Designing a minibinder against the putative peroxiredoxin Rv1608c

A loop phenylalanine is the landmark of this site on Rv1608c, a putative peroxiredoxin from Mycobacterium tuberculosis. It shares the surface with a leucine-rich helix and several basic side chains. Every structure and change in binding described here comes from computation, not from experiment.

Target sequence: MKTGDTVADFELPDQTGTPRRLSVLLSDGPVVLFFYPAAMTPGCTKEACHFRDLAKEFAEVRASRVGISTDPVRKQAKFAEVRRFDYPLLSDAQGTVAAQFGVKRGLLGKLMPVKRTTFVIDTDRKVLDVISSEFSMDAHADKALATLRAIRSG

Starting binder, 71 residues: GLSREEFRRIARRVFELQAELLKRAETREEFERIVEMFAPFFEVVKAHGGEEFEEDFEELDEIEEEFEARQ

Predicted starting complex, target first:
């Protein structure tokens, strides 16, 4: 999945078990969808907390923040509760959506089951930006916000 | 203990070794065994903030892609 591609619609439960459909999320504006390898780990916590701390900035560009991992709903719920995330964490337990985005790892999955990757998705399901970094935890939210600001200032 | 510069230098050599072994893997079993062999090293890299090794890890992803293409 790369810039300019169109994302097929999908539906996954969030941390409360509530179904969330991409097309419905997009009705409120662009979606920043960030894949992380595992809930409750230090790197994923830093990344997700940074997205949380930028709530006002993302609201200014009318974008929703949506986390996604292969963790089950119960683990996403604990992650959101402990860190007080104010946005959905989607449970892709079968890895189907990760595979759709091309971020599911094969033989290297023992190291990290999904590539840490963020997609900025416009309201027509077109990908505006792809941010890939396994170790620069703040880059995902920062670059996504920069992309959305550049588009809105134009 | 190890200085940050010494760790960086050693870690890059370990990434290079892992990459060379993976490039030579002929079967999925062999590839997977090499991945498992270096998994503890990867945990150490993550614990030391692995930003300096972004490109090294991207190379591993490319090596897997090339391996799959020749299967």

The binder engages mainly through its second and third helices. Its Phe31, Val35 and Phe42 lie against the target's leucines, its Glu54 and Glu64 hydrogen-bond to the target's backbone, and its Asp61 and Glu65 pair with basic residues. All substitutions are in the binder, and each mutant is made from, and compared with, the best design so far.

1. The mutant p.Phe53Leu comes out about level in the prediction. Old and new side chains alike only graze target Phe135 from helix 3, so little changes at the interface. The starting design stays.

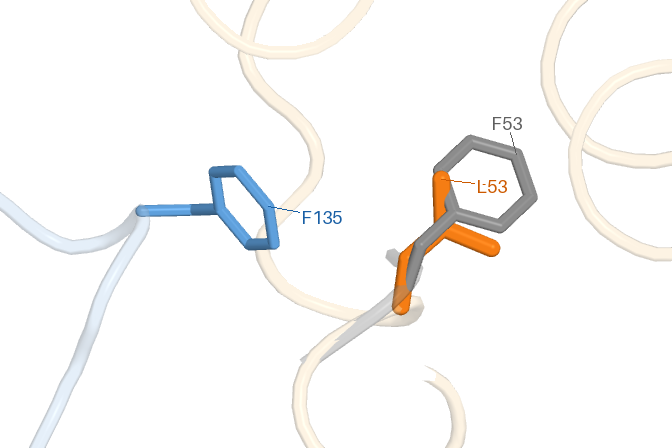
Binder p.Phe53Leu beside target Phe135, with the old side chain gray, the new one orange and the target in blue. These views use one predicted model apiece and draw its polar contacts as dashes; the discussion ignores those that don't recur across predictions.

2. Together, p.Lys46Asp, p.Phe57Met and p.Glu64Asp are predicted to stabilize the complex. On binder helix 2, Lys46 hardly reaches the target, whereas Asp46 forms a salt bridge with target Arg116 and a hydrogen bond to the backbone of target Gly43. On helix 3, Met57 exchanges contacts with target Arg105 and Leu111 for Leu108, Met112 and Phe135, while Asp64 extends its backbone hydrogen bonding to target Gly106. Better charge matching and more flexible packing may both help, but their shares cannot be separated. All three are carried forward.

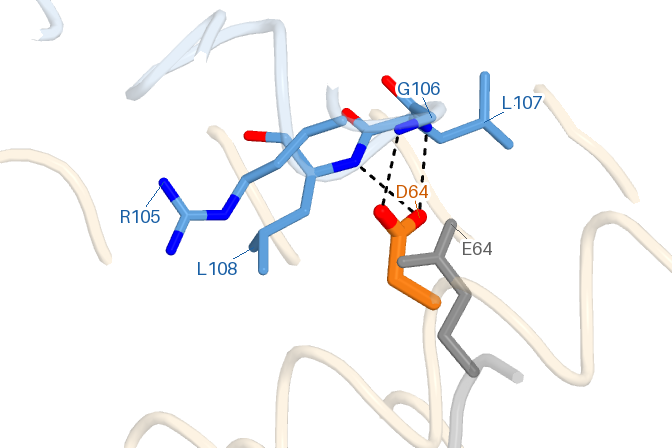
Binder p.Glu64Asp with target Arg105, Gly106, Leu107 and Leu108.

3. With p.Phe31Arg, the design comes out far behind in the prediction. This helix 2 position still touches target Leu107, but binder Arg28 and Glu32 lose that leucine. A charged group probably suits the nonpolar patch poorly, and a new salt bridge from binder Glu32 to target Lys110 does not compensate. Phe31 stays.

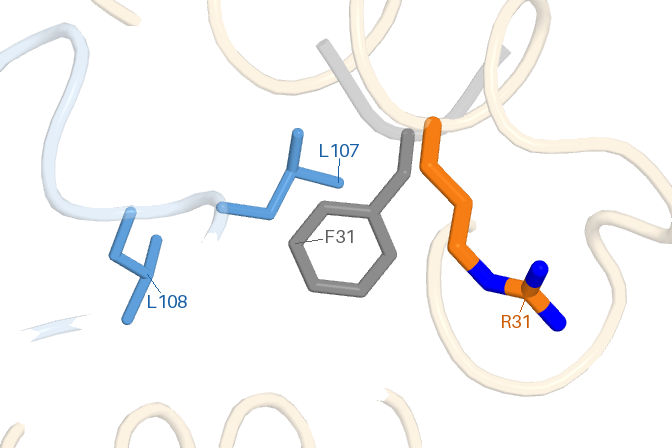
Binder p.Phe31Arg with target Leu107 and Leu108.

4. Tried again on the altered binder, p.Phe53Leu comes out slightly ahead in the prediction. Either side chain now rests against target Phe135. With leucine, binder Glu54 also packs there, although binder Gly50 loses its backbone hydrogen bond to that residue. The effect of a substitution can evidently depend on its neighbours. Leu53 is kept.

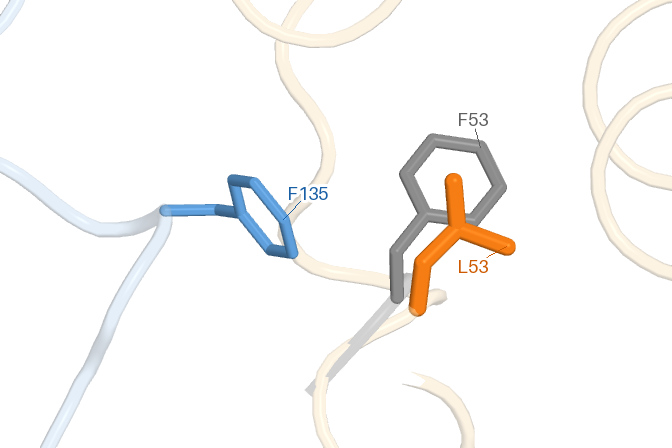
Binder p.Phe53Leu next to target Phe135.

5. The substitution p.Asp61Ile is predicted to destabilize the complex greatly. Asp61, on helix 3, forms a salt bridge with target Arg105 and lies against target Lys115. Isoleucine cannot be placed with confidence, so its contacts are unknown, but loss of the charge pair is a reasonable explanation. Asp61 is retained.

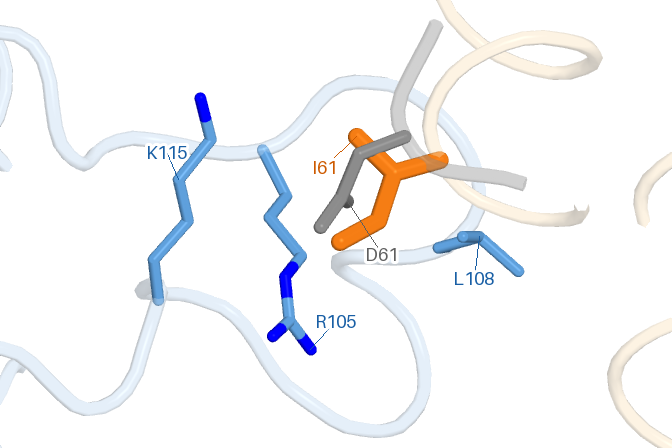
Binder p.Asp61Ile with target Arg105, Leu108 and Lys115.

6. The mutant p.Glu54Asp comes out ahead in the prediction. From helix 3, both acids hydrogen-bond to target Ser133 and to the backbone of Glu134 and Phe135, though aspartate no longer packs against Phe135. Elsewhere, binder Ala39 meets target Leu111 and binder Ala47 meets target Pro42. The shorter side chain may let the binder settle closer while making the same bonds. This becomes the best design so far.

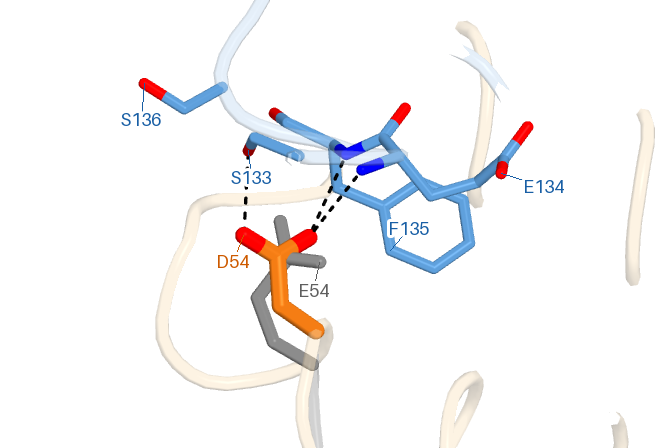
Binder p.Glu54Asp with target Ser133, Glu134, Phe135 and Ser136.

7. Combining p.Phe31Ala, p.Glu51Ala and p.Glu68Leu is predicted to destabilize the complex. Ala31 still touches target Leu107, but has much less nonpolar surface to offer. On helix 3, position 51 remains peripheral, and Leu68 cannot make glutamate's hydrogen bond to the backbone of target Leu107. Binder Asp64 also loses its bond to target Leu108. This mutant alone cannot assign the cost, and none of its substitutions is kept.

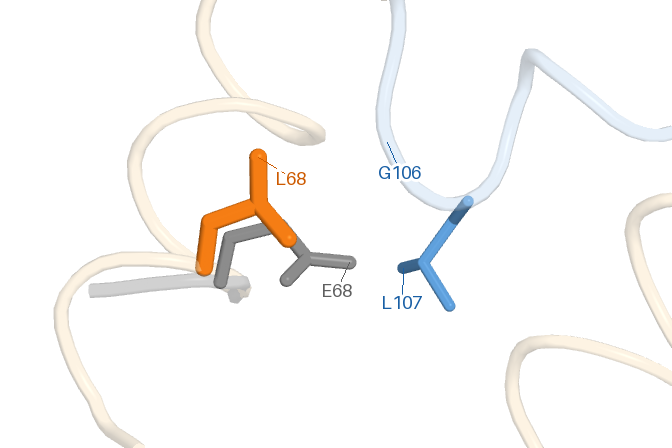
Binder p.Glu68Leu with target Gly106 and Leu107.

8. On its own, p.Glu68Leu leaves predicted stability essentially unchanged. Leucine stays against target Gly106 and replaces the hydrogen bond to target Leu107 with packing, apparently an even trade. The previous loss therefore more likely involves binder position 31 or 51. Glu68 remains.

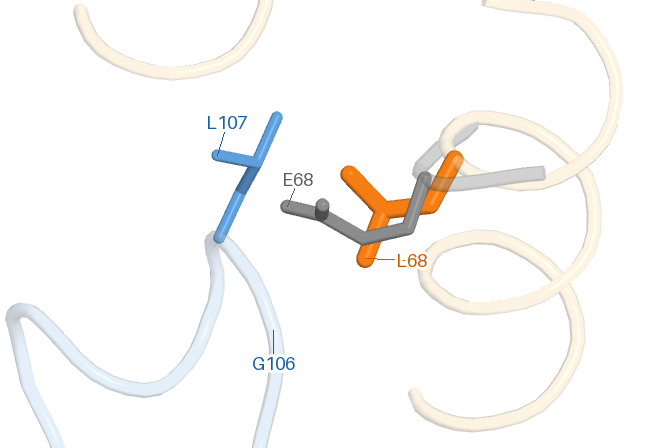
Binder p.Glu68Leu beside target Gly106 and Leu107.

9. In the prediction, p.Phe31Gly comes out behind. With no side chain, the position scarcely reaches target Leu107, and binder Arg28 loses that contact too. Glycine also tends to weaken helices. Taken with the arginine and alanine mutants, this suggests a preference for a large nonpolar residue here, and Phe31 is retained.

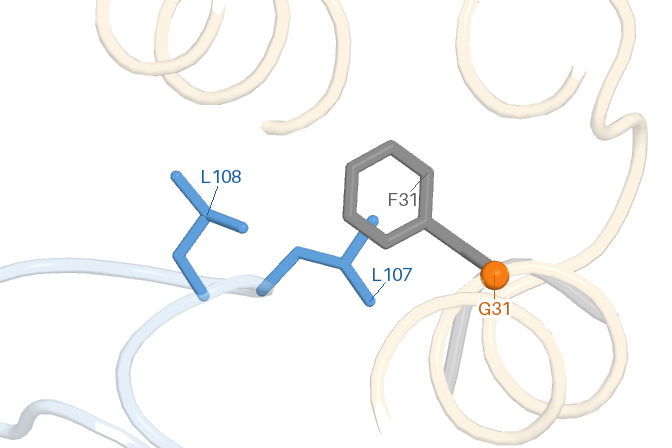
Binder p.Phe31Gly with target Leu107 and Leu108.

10. The exchanges p.Asp46Glu, p.Glu51Asp and p.Asp64Glu are together predicted to destabilize the complex. Binder Glu46 keeps the salt bridge with target Arg116 but loses the hydrogen bond to target Gly43. Asp51 gains a backbone hydrogen bond with target Ser136, and Glu64 reproduces the contacts of aspartate. Binder Ala39 and Ala47 lose their packing. Since every charge is conserved, side-chain length probably matters, perhaps most at position 46. The mutant is set aside.

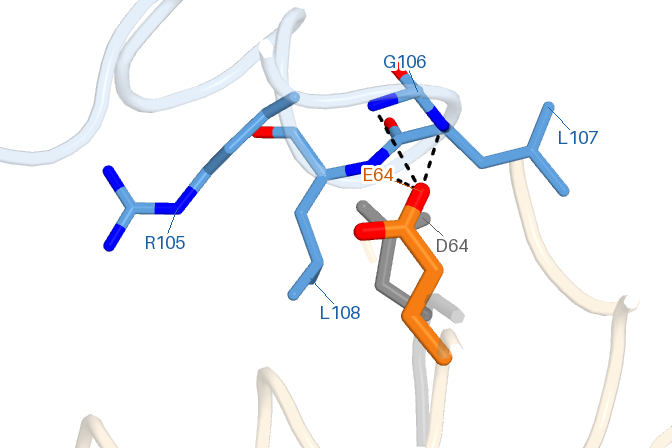
Binder p.Asp64Glu with target Arg105, Gly106, Leu107 and Leu108.

11. The charge reversal p.Arg28Glu comes out neither ahead nor behind in the prediction. Both residues lean on target Leu107 from helix 2, presumably through the hydrocarbon part of the side chain, which would explain why the sign of the charge matters little. Arg28 stays.

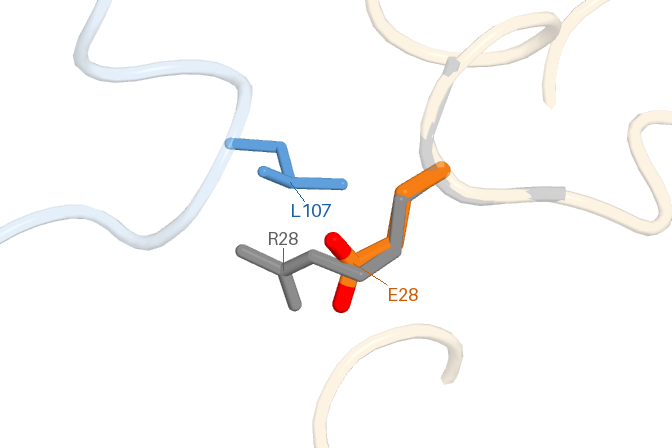
Binder p.Arg28Glu next to target Leu107.

12. Predicted stability hardly moves with p.Glu32Thr, p.Phe67Met and p.Glu68Met. On helix 2, Thr32 keeps contact with target Lys110 but not Leu107, and near the end of helix 3 Met67 only brushes that leucine. Met68 packs against it instead of hydrogen-bonding to its backbone. Losses and gains around target Leu107 may cancel, and the best design so far is unchanged.

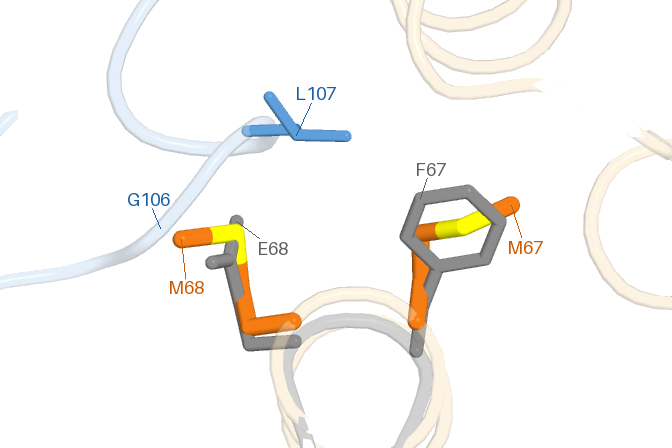
Binder p.Glu68Met and p.Phe67Met with target Gly106 and Leu107.

13. The mutant carrying p.Arg28Leu, p.Ala39Pro and p.Glu51Ala comes out roughly even in the prediction. Leu28 maintains contact with target Leu107, and Pro39 with target Leu111, although proline often strains a helix. Ala51, like glutamate, is barely in contact. Its tolerance here points toward p.Phe31Ala as the main cost in mutant 7, without isolating it. Nothing is carried forward.

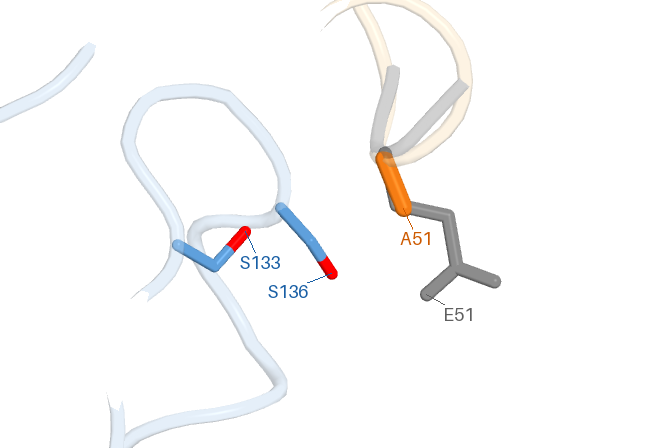
Binder p.Glu51Ala with target Ser133 and Ser136.

14. Introducing p.Gly49Met is predicted to destabilize the complex. Glycine, in the loop between binder helices 2 and 3, only skims target Phe135, whereas methionine reaches the target's Pro42, Lys46 and Met137. However, binder Ala39 and Ala47 lose their packing, and binder Asp61 ends up near the like charge of target Glu134. The added bulk may shift the binder, or the turn may need glycine's flexibility. Gly49 stays.

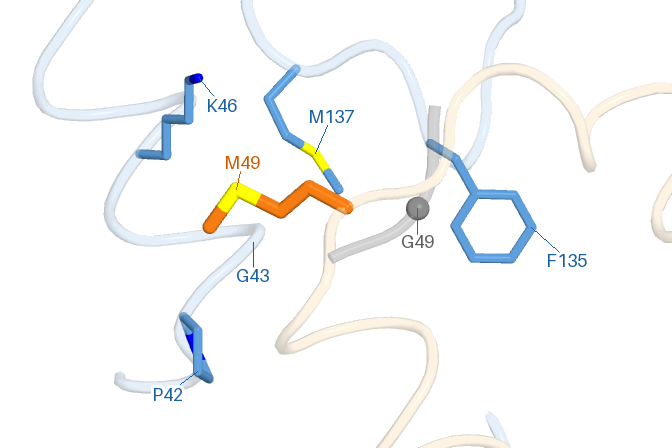
Binder p.Gly49Met with target Pro42, Gly43, Lys46, Phe135 and Met137.

15. The combination of p.Phe15Tyr, p.Leu53Phe and p.Met57Phe comes out far behind in the prediction. On helix 1, Tyr15 largely loses phenylalanine's contact with target Phe135. Phe53 and Phe57 keep the existing partners, and Phe57 adds target Arg105, but binder Val35 and Ala39 leave target Leu111 and binder Phe42 leaves target Met112. The larger side chains may collectively crowd the interface and displace helix 2. None is adopted.

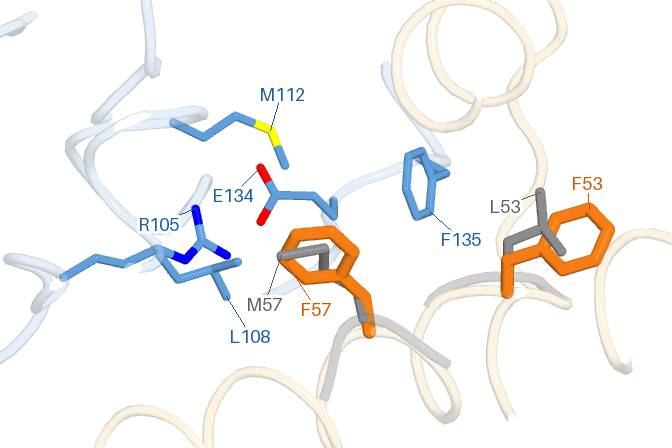
Binder p.Met57Phe and p.Leu53Phe with target Arg105, Leu108, Met112, Glu134 and Phe135.

16. The substitution p.Asp61Val is predicted to destabilize the complex severely. Valine makes no salt bridge and has only glancing contact with target Arg105, Leu108 and Lys115. As with isoleucine, a branched nonpolar side chain seems a poor replacement for an acid facing basic residues. Asp61 again stays.

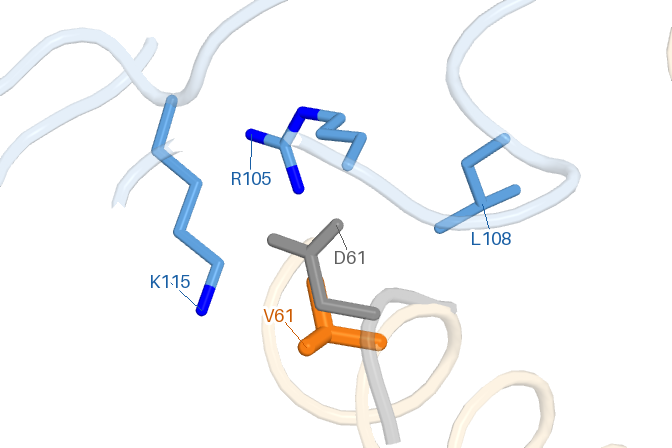
Binder p.Asp61Val with target Arg105, Leu108 and Lys115.

17. With p.Ala47Met, the prediction is much the same as before. Alanine, late in helix 2, sits against target Pro42, while methionine hardly touches it, and binder Ala39 loses target Leu111. These small alanine contacts therefore seem to contribute little by themselves. Ala47 is retained.

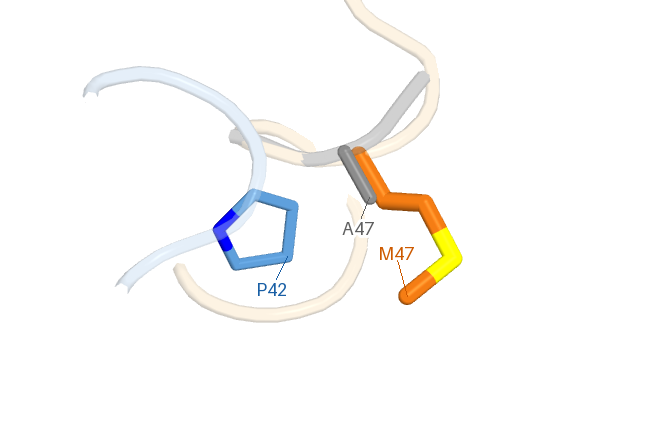
Binder p.Ala47Met beside target Pro42.

18. Together, p.Arg28Leu, p.Ala39Gln and p.Glu51Leu come out behind in the prediction. Leu28 and Gln39 preserve the contacts with target Leu107 and Leu111, respectively, and Leu51 stays at the margin. Binder Asp64 loses both packing and hydrogen bonding to target Gly106, but mutant 13 loses that bond without a net penalty, so the contacts give no clear explanation. The mutant is not kept.

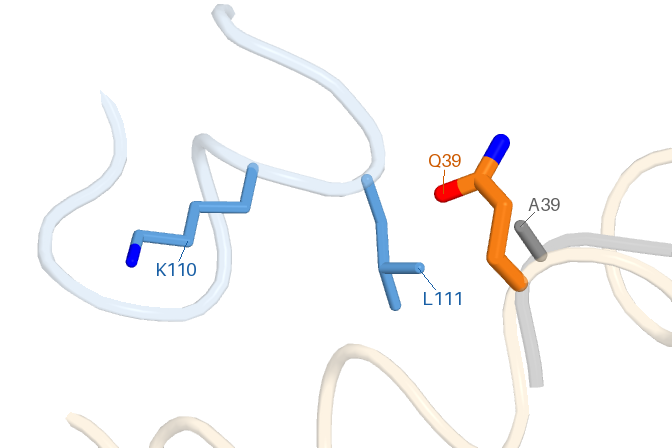
Binder p.Ala39Gln with target Lys110 and Leu111.

The best design overall is mutant 6, which comes out far ahead of the starting binder in the prediction and has a confidently modelled interface. It carries p.Lys46Asp, p.Phe53Leu, p.Glu54Asp, p.Phe57Met and p.Glu64Asp.

Final sequence: GLSREEFRRIARRVFELQAELLKRAETREEFERIVEMFAPFFEVVDAHGGEELDEDMEELDEIDEEFEARQ

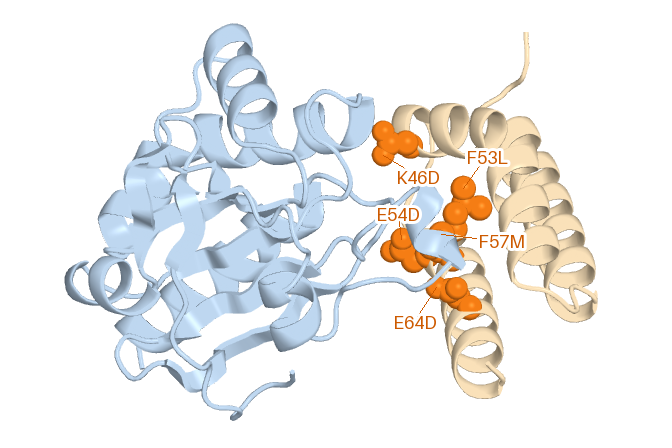
The whole final complex, with the target pale blue, the binder pale orange and the side chains that differ from the start as orange spheres.

Against this target, the predictions favor well-placed acids around a nonpolar centre. Binder Asp61 pairs with target Arg105, binder Asp46 with target Arg116, and the untested Glu65 with target Lys115. Binder Asp54 hydrogen-bonds to the target loop from Ser133 to Phe135, and binder Asp64 to the target backbone from Gly106 to Leu108. The preference for aspartate over glutamate is isolated at position 54, but only suggested by combined substitutions at 46 and 64.

For packing, the predictions favor a large hydrophobic residue such as Phe31 against target Leu107, and binder Phe15, Leu53 and Met57 around target Phe135, with the methionine also reaching target Leu108 and Met112. Binder positions 28, 47 and 68 tolerate the single substitutions tried. The changes they disfavor are a nonpolar residue at 61, a charged or very small one at 31, a bulky replacement for loop Gly49, and the joint enlargement of the side chains surrounding target Phe135.